# Fitting a nanobody to a Streptomyces DUF6924 protein

The target was a DUF6924 domain-containing protein from Streptomyces, possibly a single domain of a longer chain. The site in question spanned several helical segments and neighbouring loops.

Target sequence: MVELSGLSERSEFSPVIIRTDFTDEAAWQETTAELESSSPHDGDPAQSYDVVEAPELDGADTDAVLAAISADEELWEQLSVVFVADGTTMRAGHHALLAVTTMTREDFDDDEDYEAAVEFGREFRTVPSGVHSIHVNLELANMDFEEFSSSAHEDSEGVFRSFAER

Starting nanobody sequence: QVQLVETGGGSVQAGDSLTLSCAASERISRFGVLGWYRQVPGKEREPVAALMRIRDRTNYADSVEGRFTISRDNAKNTMYLRMSSLKPEDTAVYYCAASRGLYLNSETAYWGQGTQVTVSS

Here is the predicted structure of the unmutated complex.
Amino acid sequence: MVELSGLSERSEFSPVIIRTDFTDEAAWQETTAELESSSPHDGDPAQSYDVVEAPELDGADTDAVLAAISADEELWEQLSVVFVADGTTMRAGHHALLAVTTMTREDFDDDEDYEAAVEFGREFRTVPSGVHSIHVNLELANMDFEEFSSSAHEDSEGVFRSFAER
Amino acid sequence: QVQLVETGGGSVQAGDSLTLSCAASERISRFGVLGWYRQVPGKEREPVAALMRIRDRTNYADSVEGRFTISRDNAKNTMYLRMSSLKPEDTAVYYCAASRGLYLNSETAYWGQGTQVTVSS
């Protein structure tokens, strides 16, 4: 089981980033630089996002990431979405992260409601500048996961882009 | 069909507390998400707090975290927003909202008519 204990001190408005590729530190630094520059907490030494860099998660897929998060009940109760920085993130010029819903079929009384929520999948790619907006809007139920995933589906590279980059 | 009615708004001084109520015309336990929004004249309506049936989660906008609490009473068919340590910046019209789905800004969401909260310095 992966230890996520450092996240227990996070603000509920801090996105959680799970690093699953450890082969390219320069690409990772470029990714975090973009995450930092697009945060609304600009200039605050307090974290604008939280990062998990557990070597045990090297190469982990979405199911393994969600399993690790769900084992931490406090964290699981706080997150509507988690973001994965994987090998694709490192290799792509846009450094898009994988946004993954924490909702499961068993969270719904009606399968139709679940199927609507995941109509365009349970995950989608986002540029780093979209991470905070996606997180906040889902946490406050202001937008649906489907609104972001359908937008990524329509993109020529399959990536959600922040409204400022459109 | 569904009607939501806010009460409890009014004028208070900075530092005071105020509790808003939102009575629903049908069982609030049937909604997937409940929430509060606020709107300052000339600005867009913004989310303040959400209560999701999924895992019974509560979440708050950064500007009110630690000061506001959303809750519900299924027996009274009412949701609440307890506001403490009020600031002049909290002055707005407050709206309650409910949706049977996963988010409040859908075409199927139900909205109250709003109640004014005014916080004097």
């Amino acid at each position: 089981m992966v230890e996520l204990s450092g996240l227990s001190e996070r603000s509920e408005f801090s996105p959680v980033i799970i690093r699953t590729d450890f082969t390219d530190e320069a690409a990772w630094q470029e990714t975090t630089a973009e995450l930092e520059s697009s945060s609304p907490h600009d200039g605050d030494p307090a974290q604008s996002y939280d990062v998990v860099e557990a070597p045990e998660l090297d190469g982990a897929d979405t199911d393994a990431v969600l399993a690790a998060i769900s084992a931490d009940e406090e964290l699981w109760e706080q997150l509507s979405v988690v973001f994965v920085a994987d090998g694709t993130t490192m290799r792509a010029g846009h450094h898009a992260l994988l946004a993954v819903t924490t909702m499961t079929r068993e969270d719904f009384d009606d399968d139709e409601d679940y199927e609507a929520a995941v109509e365009f999948g349970r995950e989608f790619r986002t540029v780093p500048s979209g991470v905070h907006s996606i997180h906040v809007n889902l946490e406050l139920a202001n937008m649906d996961f489907e609104e972001f995933s359908s937008s990524a589906h329509e993109d020529s590279e399959g990536v959600f882009r922040s409204f400022a980059e459109r | 069909q569904v009607q939501l009615v806010e009460t409890g708004g009014g004028s208070v001084q900075a530092g005071d507390s105020l509790t808003l109520s939102c009575a629903a015309s049908e069982r609030i336990s049937r909604f997937g998400v409940l929430g509060w929004y606020r709107q300052v004249p000339g600005k867009e309506r913004e989310p303040v707090a959400a209560l999701m049936r999924i895992r019974d989660r509560t979440n708050y906008a950064d500007s009110v975290e630690g000061r506001f609490t959303i809750s519900r009473d299924n027996a009274k068919n009412t949701m609440y927003l307890r506001m403490s340590s009020l600031k002049p910046e909290d002055t707005a019209v407050y709206y309650c909202a409910a949706s049977r789905g996963l988010y409040l800004n859908s075409e199927t969401a139900y909205w109250g008519q709003g109640t004014q909260v005014t916080v004097s310095s």

Nothing was measured in a laboratory, so all structures and binding effects here are computational predictions. Each candidate was made from the working design, the best one up to that point, and compared with it. Edits always refer to the nanobody, whose binding loops are CDR1, CDR2 and CDR3.

## CDR2 and its neighbour CDR1

The first candidate combined R55I and N59Y in CDR2. The starting nanobody could not be placed reliably on the target, so neither old residue had known partners. The variant was expected to bind more weakly than the working design. Its placement was also uncertain, and the effects of the two edits could not be separated.

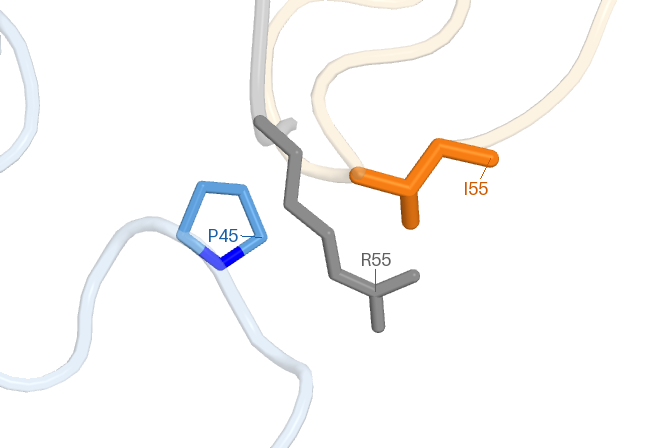
R55I near target P45, with the old binder overlaid on the new pose; close-ups show the old side chain in gray, the new in orange and target residues in blue. Only one of the repeated predictions is pictured each time, with dashes for its possible hydrogen bonds; some don't hold up in repeat predictions, and the text doesn't count them.

V33I slightly enlarged a CDR1 valine whose contacts were likewise unknown. The modelled interface after this edit was plausibly less stable. No dependable binding arrangement emerged to explain why.

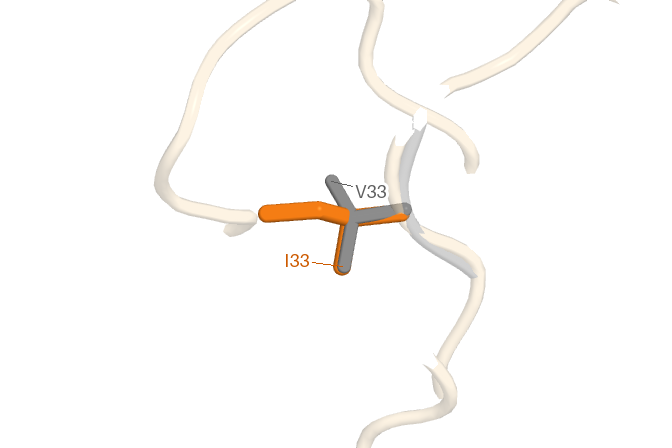
V33I, with the old binder overlaid on the new pose and no target residue close enough to draw.

R55L replaced the arginine at 55, still without assigned partners, with a hydrophobic leucine. Owing to this edit, the predicted complex weakened. Its geometry remained unresolved, and the starting sequence stayed the working design.

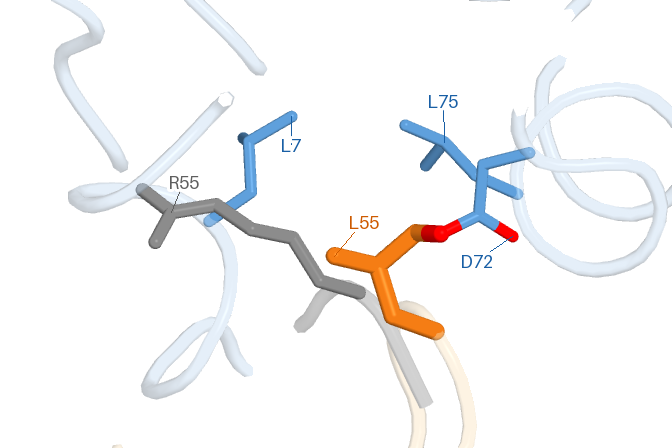
R55L near target L7, D72 and L75, with the old binder overlaid on the new pose.

R53K exchanged another CDR2 arginine of unknown contacts for lysine, keeping the positive charge. With this edit, the computed verdict for binding was a large improvement. The nanobody now took a well-defined position, with K53 forming a salt bridge to target D109. Lysine's smaller tip may have fitted where arginine's broad one did not. R53K was carried forward.

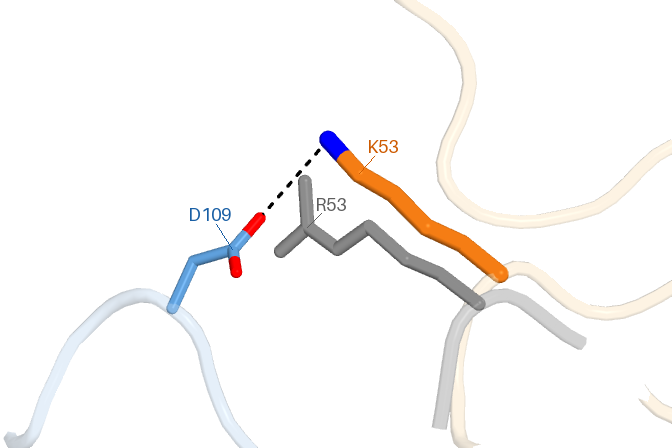
R53K beside target D109.

## The arginines at 55 and 57

R57F put an aromatic ring in place of an arginine that hydrogen-bonded to target S80 and the backbone of E77 and L79, rested against Q78 and formed a salt bridge with E139. Relative to the working design, the edit sharply lowered predicted affinity. The nanobody could no longer be placed reliably, probably because phenylalanine supplied neither the charge nor the hydrogen bonds.

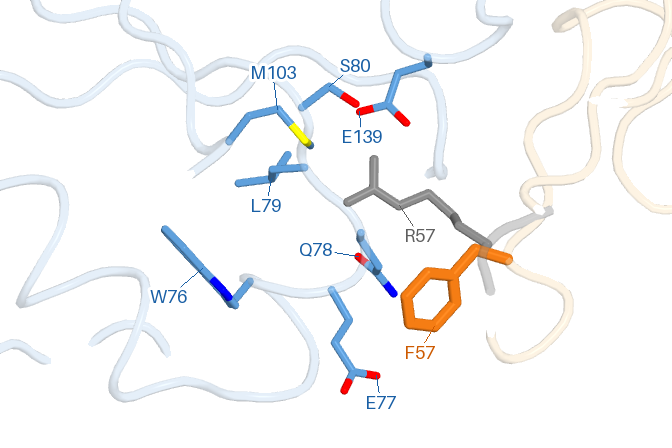
R57F overlaid on the earlier pose, with target W76, E77, Q78, L79, S80, M103 and E139.

R55L was then tried in the presence of K53. Here R55 hydrogen-bonded to the target backbone at W76, L79 and T102, lay against W76 and paired with D107. For predicted binding, the edit was highly detrimental. No clear arrangement remained, which suggested that hydrophobic bulk could not stand in for arginine's polar network.

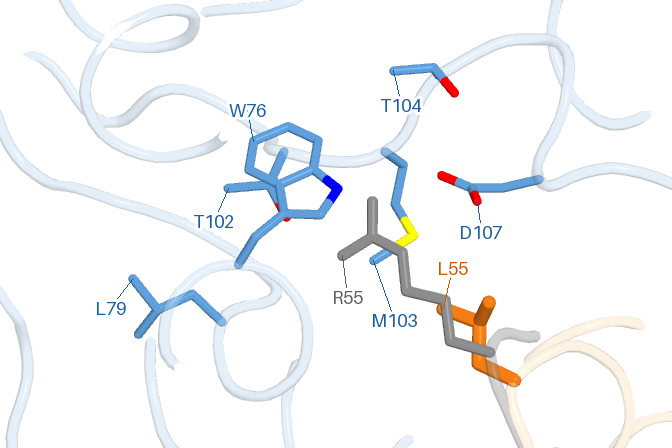
R55L overlaid on the earlier pose, with target W76, L79, T102, M103, T104 and D107.

R57L substituted leucine for the arginine that engaged target E77 through S80 and E139. This variant was expected to bind far more weakly than the working design. Its position on the target was uncertain, and as with phenylalanine, the missing polar interactions were the likely cause.

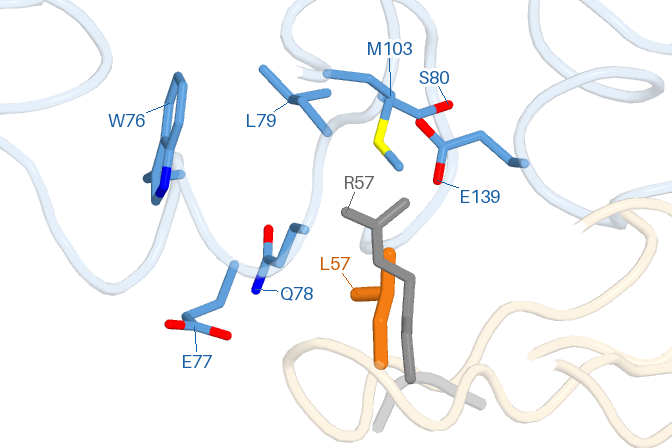
R57L with target W76, E77, Q78, L79, S80, M103 and E139.

## CDR3 and the end of CDR2

L102N placed a polar amide in CDR3, where leucine had leaned on target F108. The modelled interface afterwards was plausibly more stable. N102 kept that contact, while nanobody R55 added packing against target D107 and nanobody R57 moved a backbone hydrogen bond from target L79 to Q78. Asparagine may have better suited the acidic surroundings of F108. The edit was kept.

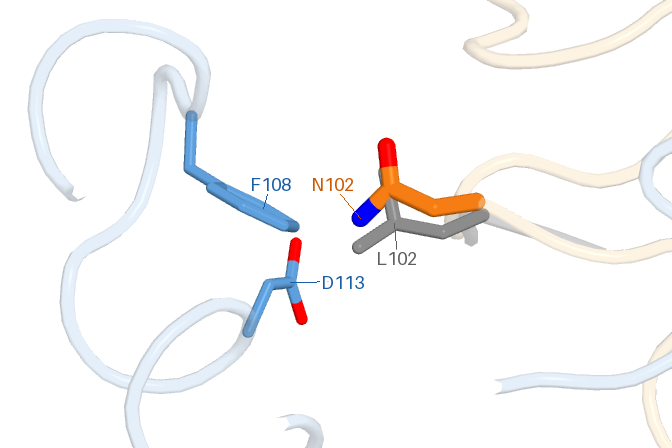
L102N with target F108 and D113.

Y103I replaced the adjacent tyrosine, which lay across target N142, M143 and D144. Owing to this edit, the predicted complex weakened greatly. The nanobody lost its defined placement, perhaps because a short, branched side chain could not cover the loop as the flat ring had.

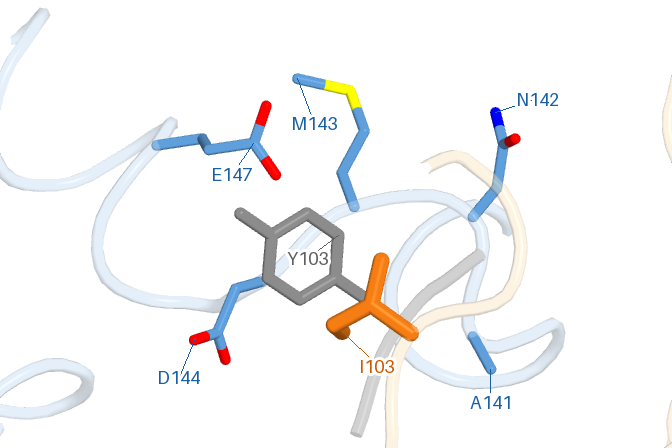
Y103I with target A141, N142, M143, D144 and E147.

N59K lengthened a CDR2 residue that touched target E139 and hydrogen-bonded to both its side chain and backbone. With lysine introduced, the computed verdict was improvement. K59 packed against target E139, formed a salt bridge with it and reached the backbone of target Q78, while nanobody N102 gained a hydrogen bond to target D113. Complementary charge and extra reach probably helped, and N59K joined the working design.

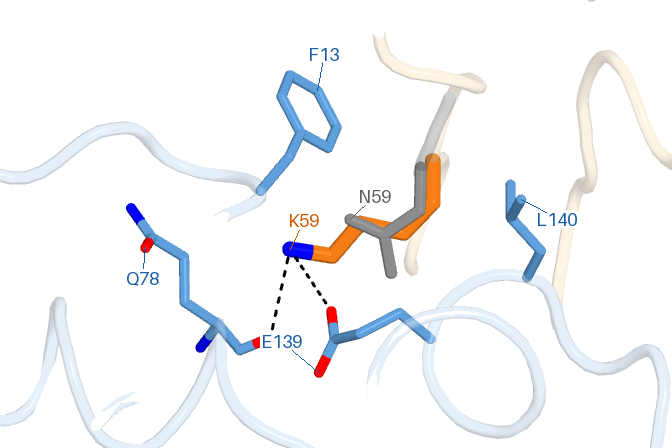
N59K with target F13, Q78, E139 and L140.

## In and around the middle of CDR2

R55T shortened the arginine that bonded to the target backbone at W76, L79 and T102, packed against W76, M103 and D107, and made a salt bridge to D107. Against the working design, the edit lowered predicted affinity steeply. No reliable placement survived; threonine was polar, but presumably too short and lacking the needed charge.

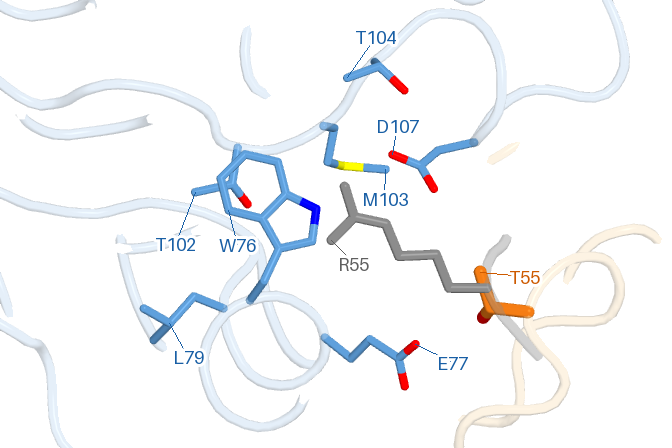
R55T with target W76, E77, L79, T102, M103, T104 and D107.

I54L and R55K came together, changing an isoleucine that rested on target D107 and F108 along with that same arginine. For predicted binding, the pair was strongly detrimental. L54 kept the packing and K55 formed salt bridges with target E77 and D107, but arginine's backbone hydrogen bonds vanished. So did the bonds from nanobody R57 to target S80 and nanobody N102 to target D113. Charge alone seemed insufficient at 55, although neither edit was tested separately.

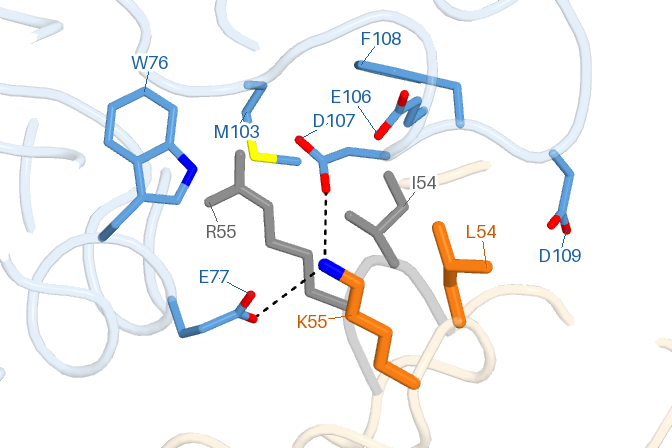
I54L and R55K with target W76, E77, M103, E106, D107, F108 and D109.

R57I removed an arginine that by now hydrogen-bonded to target S80 and the backbone of E77 and Q78. The variant was expected to show much weaker binding than the working design. I57 merely rested against target E77, and nanobody K59 added contact with target Q78. As with the other nonpolar replacements, lost hydrogen bonding was the likely cost.

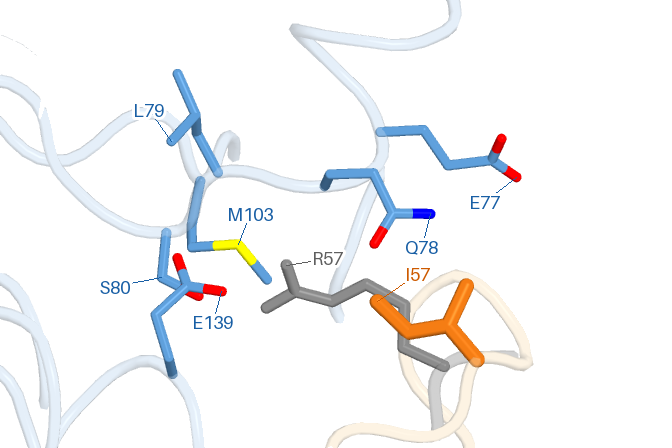
R57I with target E77, Q78, L79, S80, M103 and E139.

S29E and M52I changed a CDR1 serine with no lasting target contact and a CDR2 methionine that sat against target A141. The modelled interface after both edits was plausibly more stable. E29 found no steady partner and I52 still touched A141, while nanobody A50 lost contact with target L140 and nanobody R57 lost its bond to the backbone of target E77. These contacts did not explain the gain, and neither edit could be credited alone. Both were carried forward.

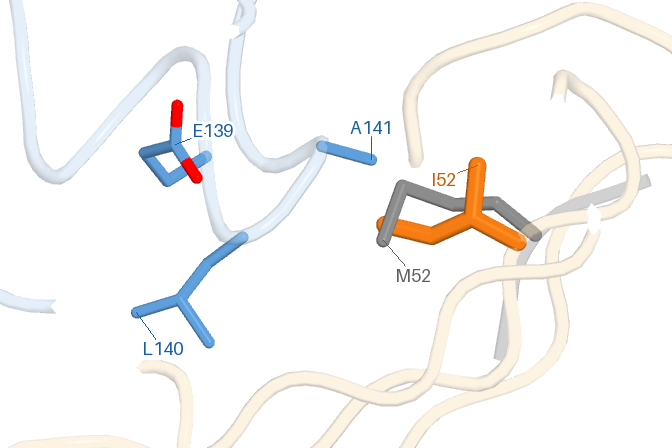
M52I with target E139, L140 and A141.

## CDR3 and position 54

G101L added a side chain at a CDR3 glycine that had no persistent contact with the target. With this edit, the predicted complex stayed about as strong as before. L101 only grazed target D113, and the hydrogen bonds from nanobody K59 to target Q78 and nanobody N102 to D113 disappeared. The added bulk apparently offered no net benefit, and glycine stayed.

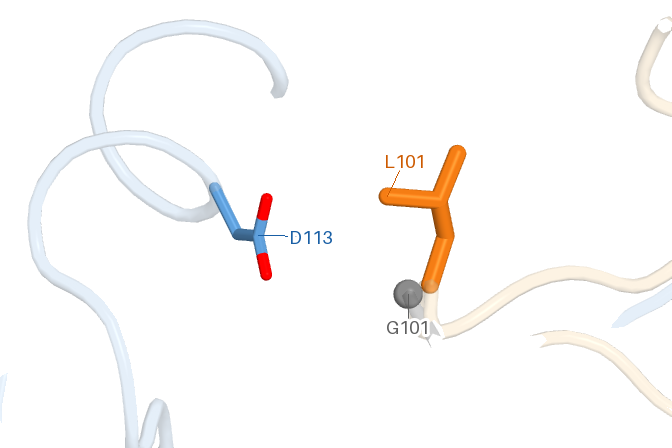
G101L beside target D113.

Y103R put a positive charge where tyrosine lay against target M143 and D144. The computed verdict for binding was impairment. R103 kept those contacts, reached target E147 and formed salt bridges with D144 and E147, but nanobody K59 and N102 again lost their bonds to target Q78 and D113. Together with Y103I, this suggested that the ring's fit mattered more than added charge pairs.

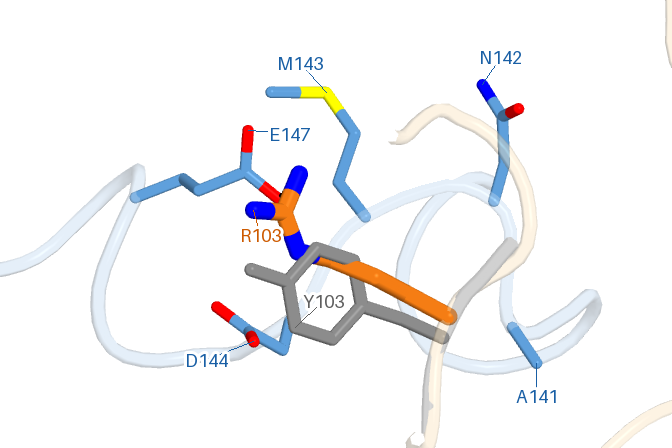
Y103R with target A141, N142, M143, D144 and E147.

G101P swapped the same partnerless glycine for a rigid proline. With the working design as the baseline, the edit lowered predicted affinity. P101 brushed target D113, and nanobody K53 and K59 gained salt bridges to target D109 and E12, respectively. The same hydrogen bonds were lost as with G101L, so the extra penalty may have come from proline restricting the loop's backbone.

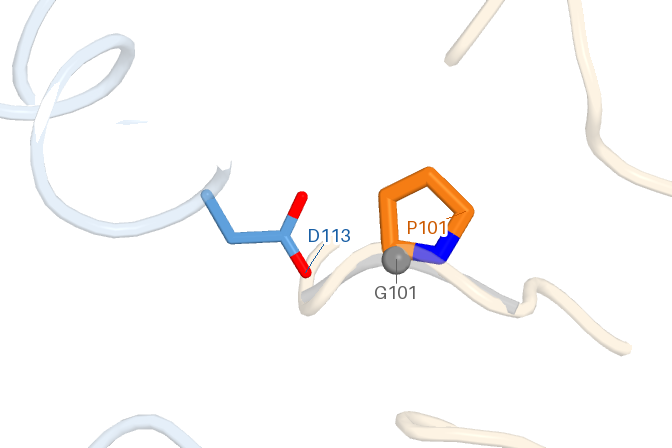
G101P beside target D113.

I54S put a small hydroxyl-bearing residue in place of the CDR2 isoleucine that rested on target D107 and F108. For predicted binding, the edit was roughly neutral. S54 lost F108 but still touched D107 and hydrogen-bonded to its side chain and backbone. Nanobody K53 regained its salt bridge to target D109, while nanobody N102 lost its bond to target D113. Gains and losses seemingly cancelled, and isoleucine was retained.

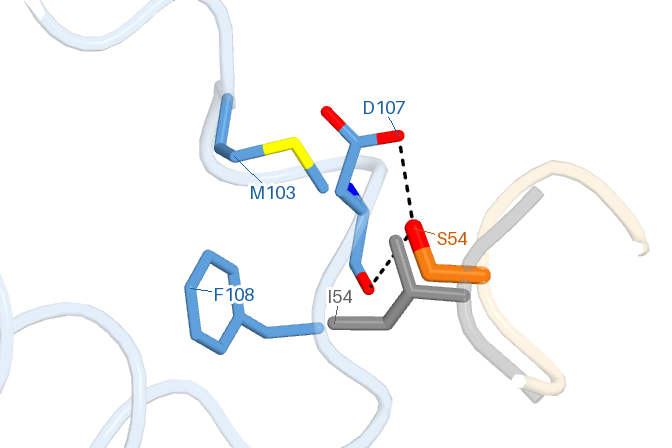
I54S with target M103, D107 and F108.

## What this target wants from a binder

The best design carried S29E, M52I, R53K, N59K and L102N. It was predicted to bind far better than the starting nanobody, with a confidently modelled interface.

Final sequence: QVQLVETGGGSVQAGDSLTLSCAASERIERFGVLGWYRQVPGKEREPVAALIKIRDRTKYADSVEGRFTISRDNAKNTMYLRMSSLKPEDTAVYYCAASRGNYLNSETAYWGQGTQVTVSS

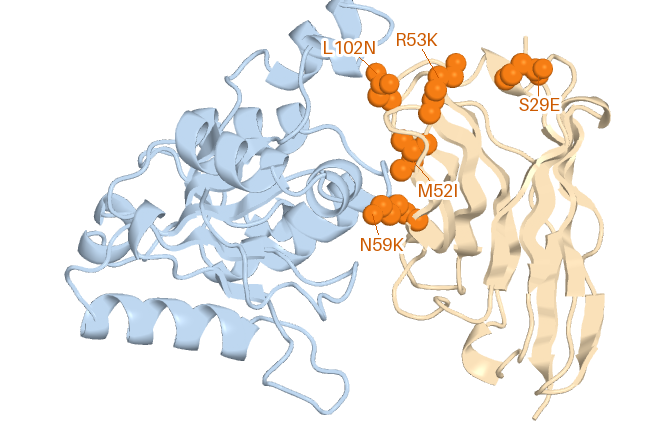
The whole final complex, with the target in pale blue, the nanobody in pale orange and side chains that differ from the start as orange spheres.

On this acidic site, the predictions favored a positively charged CDR2 with a particular side chain at each position. Arginine suited 55, where it bonded to the target backbone and paired with target D107, and 57, where it bonded to target S80. Lysine suited 59, opposite target E139, and 53, although its salt bridge to target D109 did not persist in the final model.

In CDR3, they favored asparagine at 102, against target F108 and D113, and tyrosine at 103, across target M143 and D144. Nanobody V33 and I52 gave target A141 hydrophobic partners, while position 54 accepted isoleucine or serine. Among the positions never edited, nanobody L104 and N105 paired backbone to backbone with target A141 and N142, and framework Y37 and P47 also met N142.

The predictions argued against replacing the nanobody's R55 or R57, trading its Y103 ring for isoleucine or arginine, and placing proline at 101. They did not reward salt bridges for their own sake: new charge pairs were favored where the surrounding hydrogen bonds and packing largely held.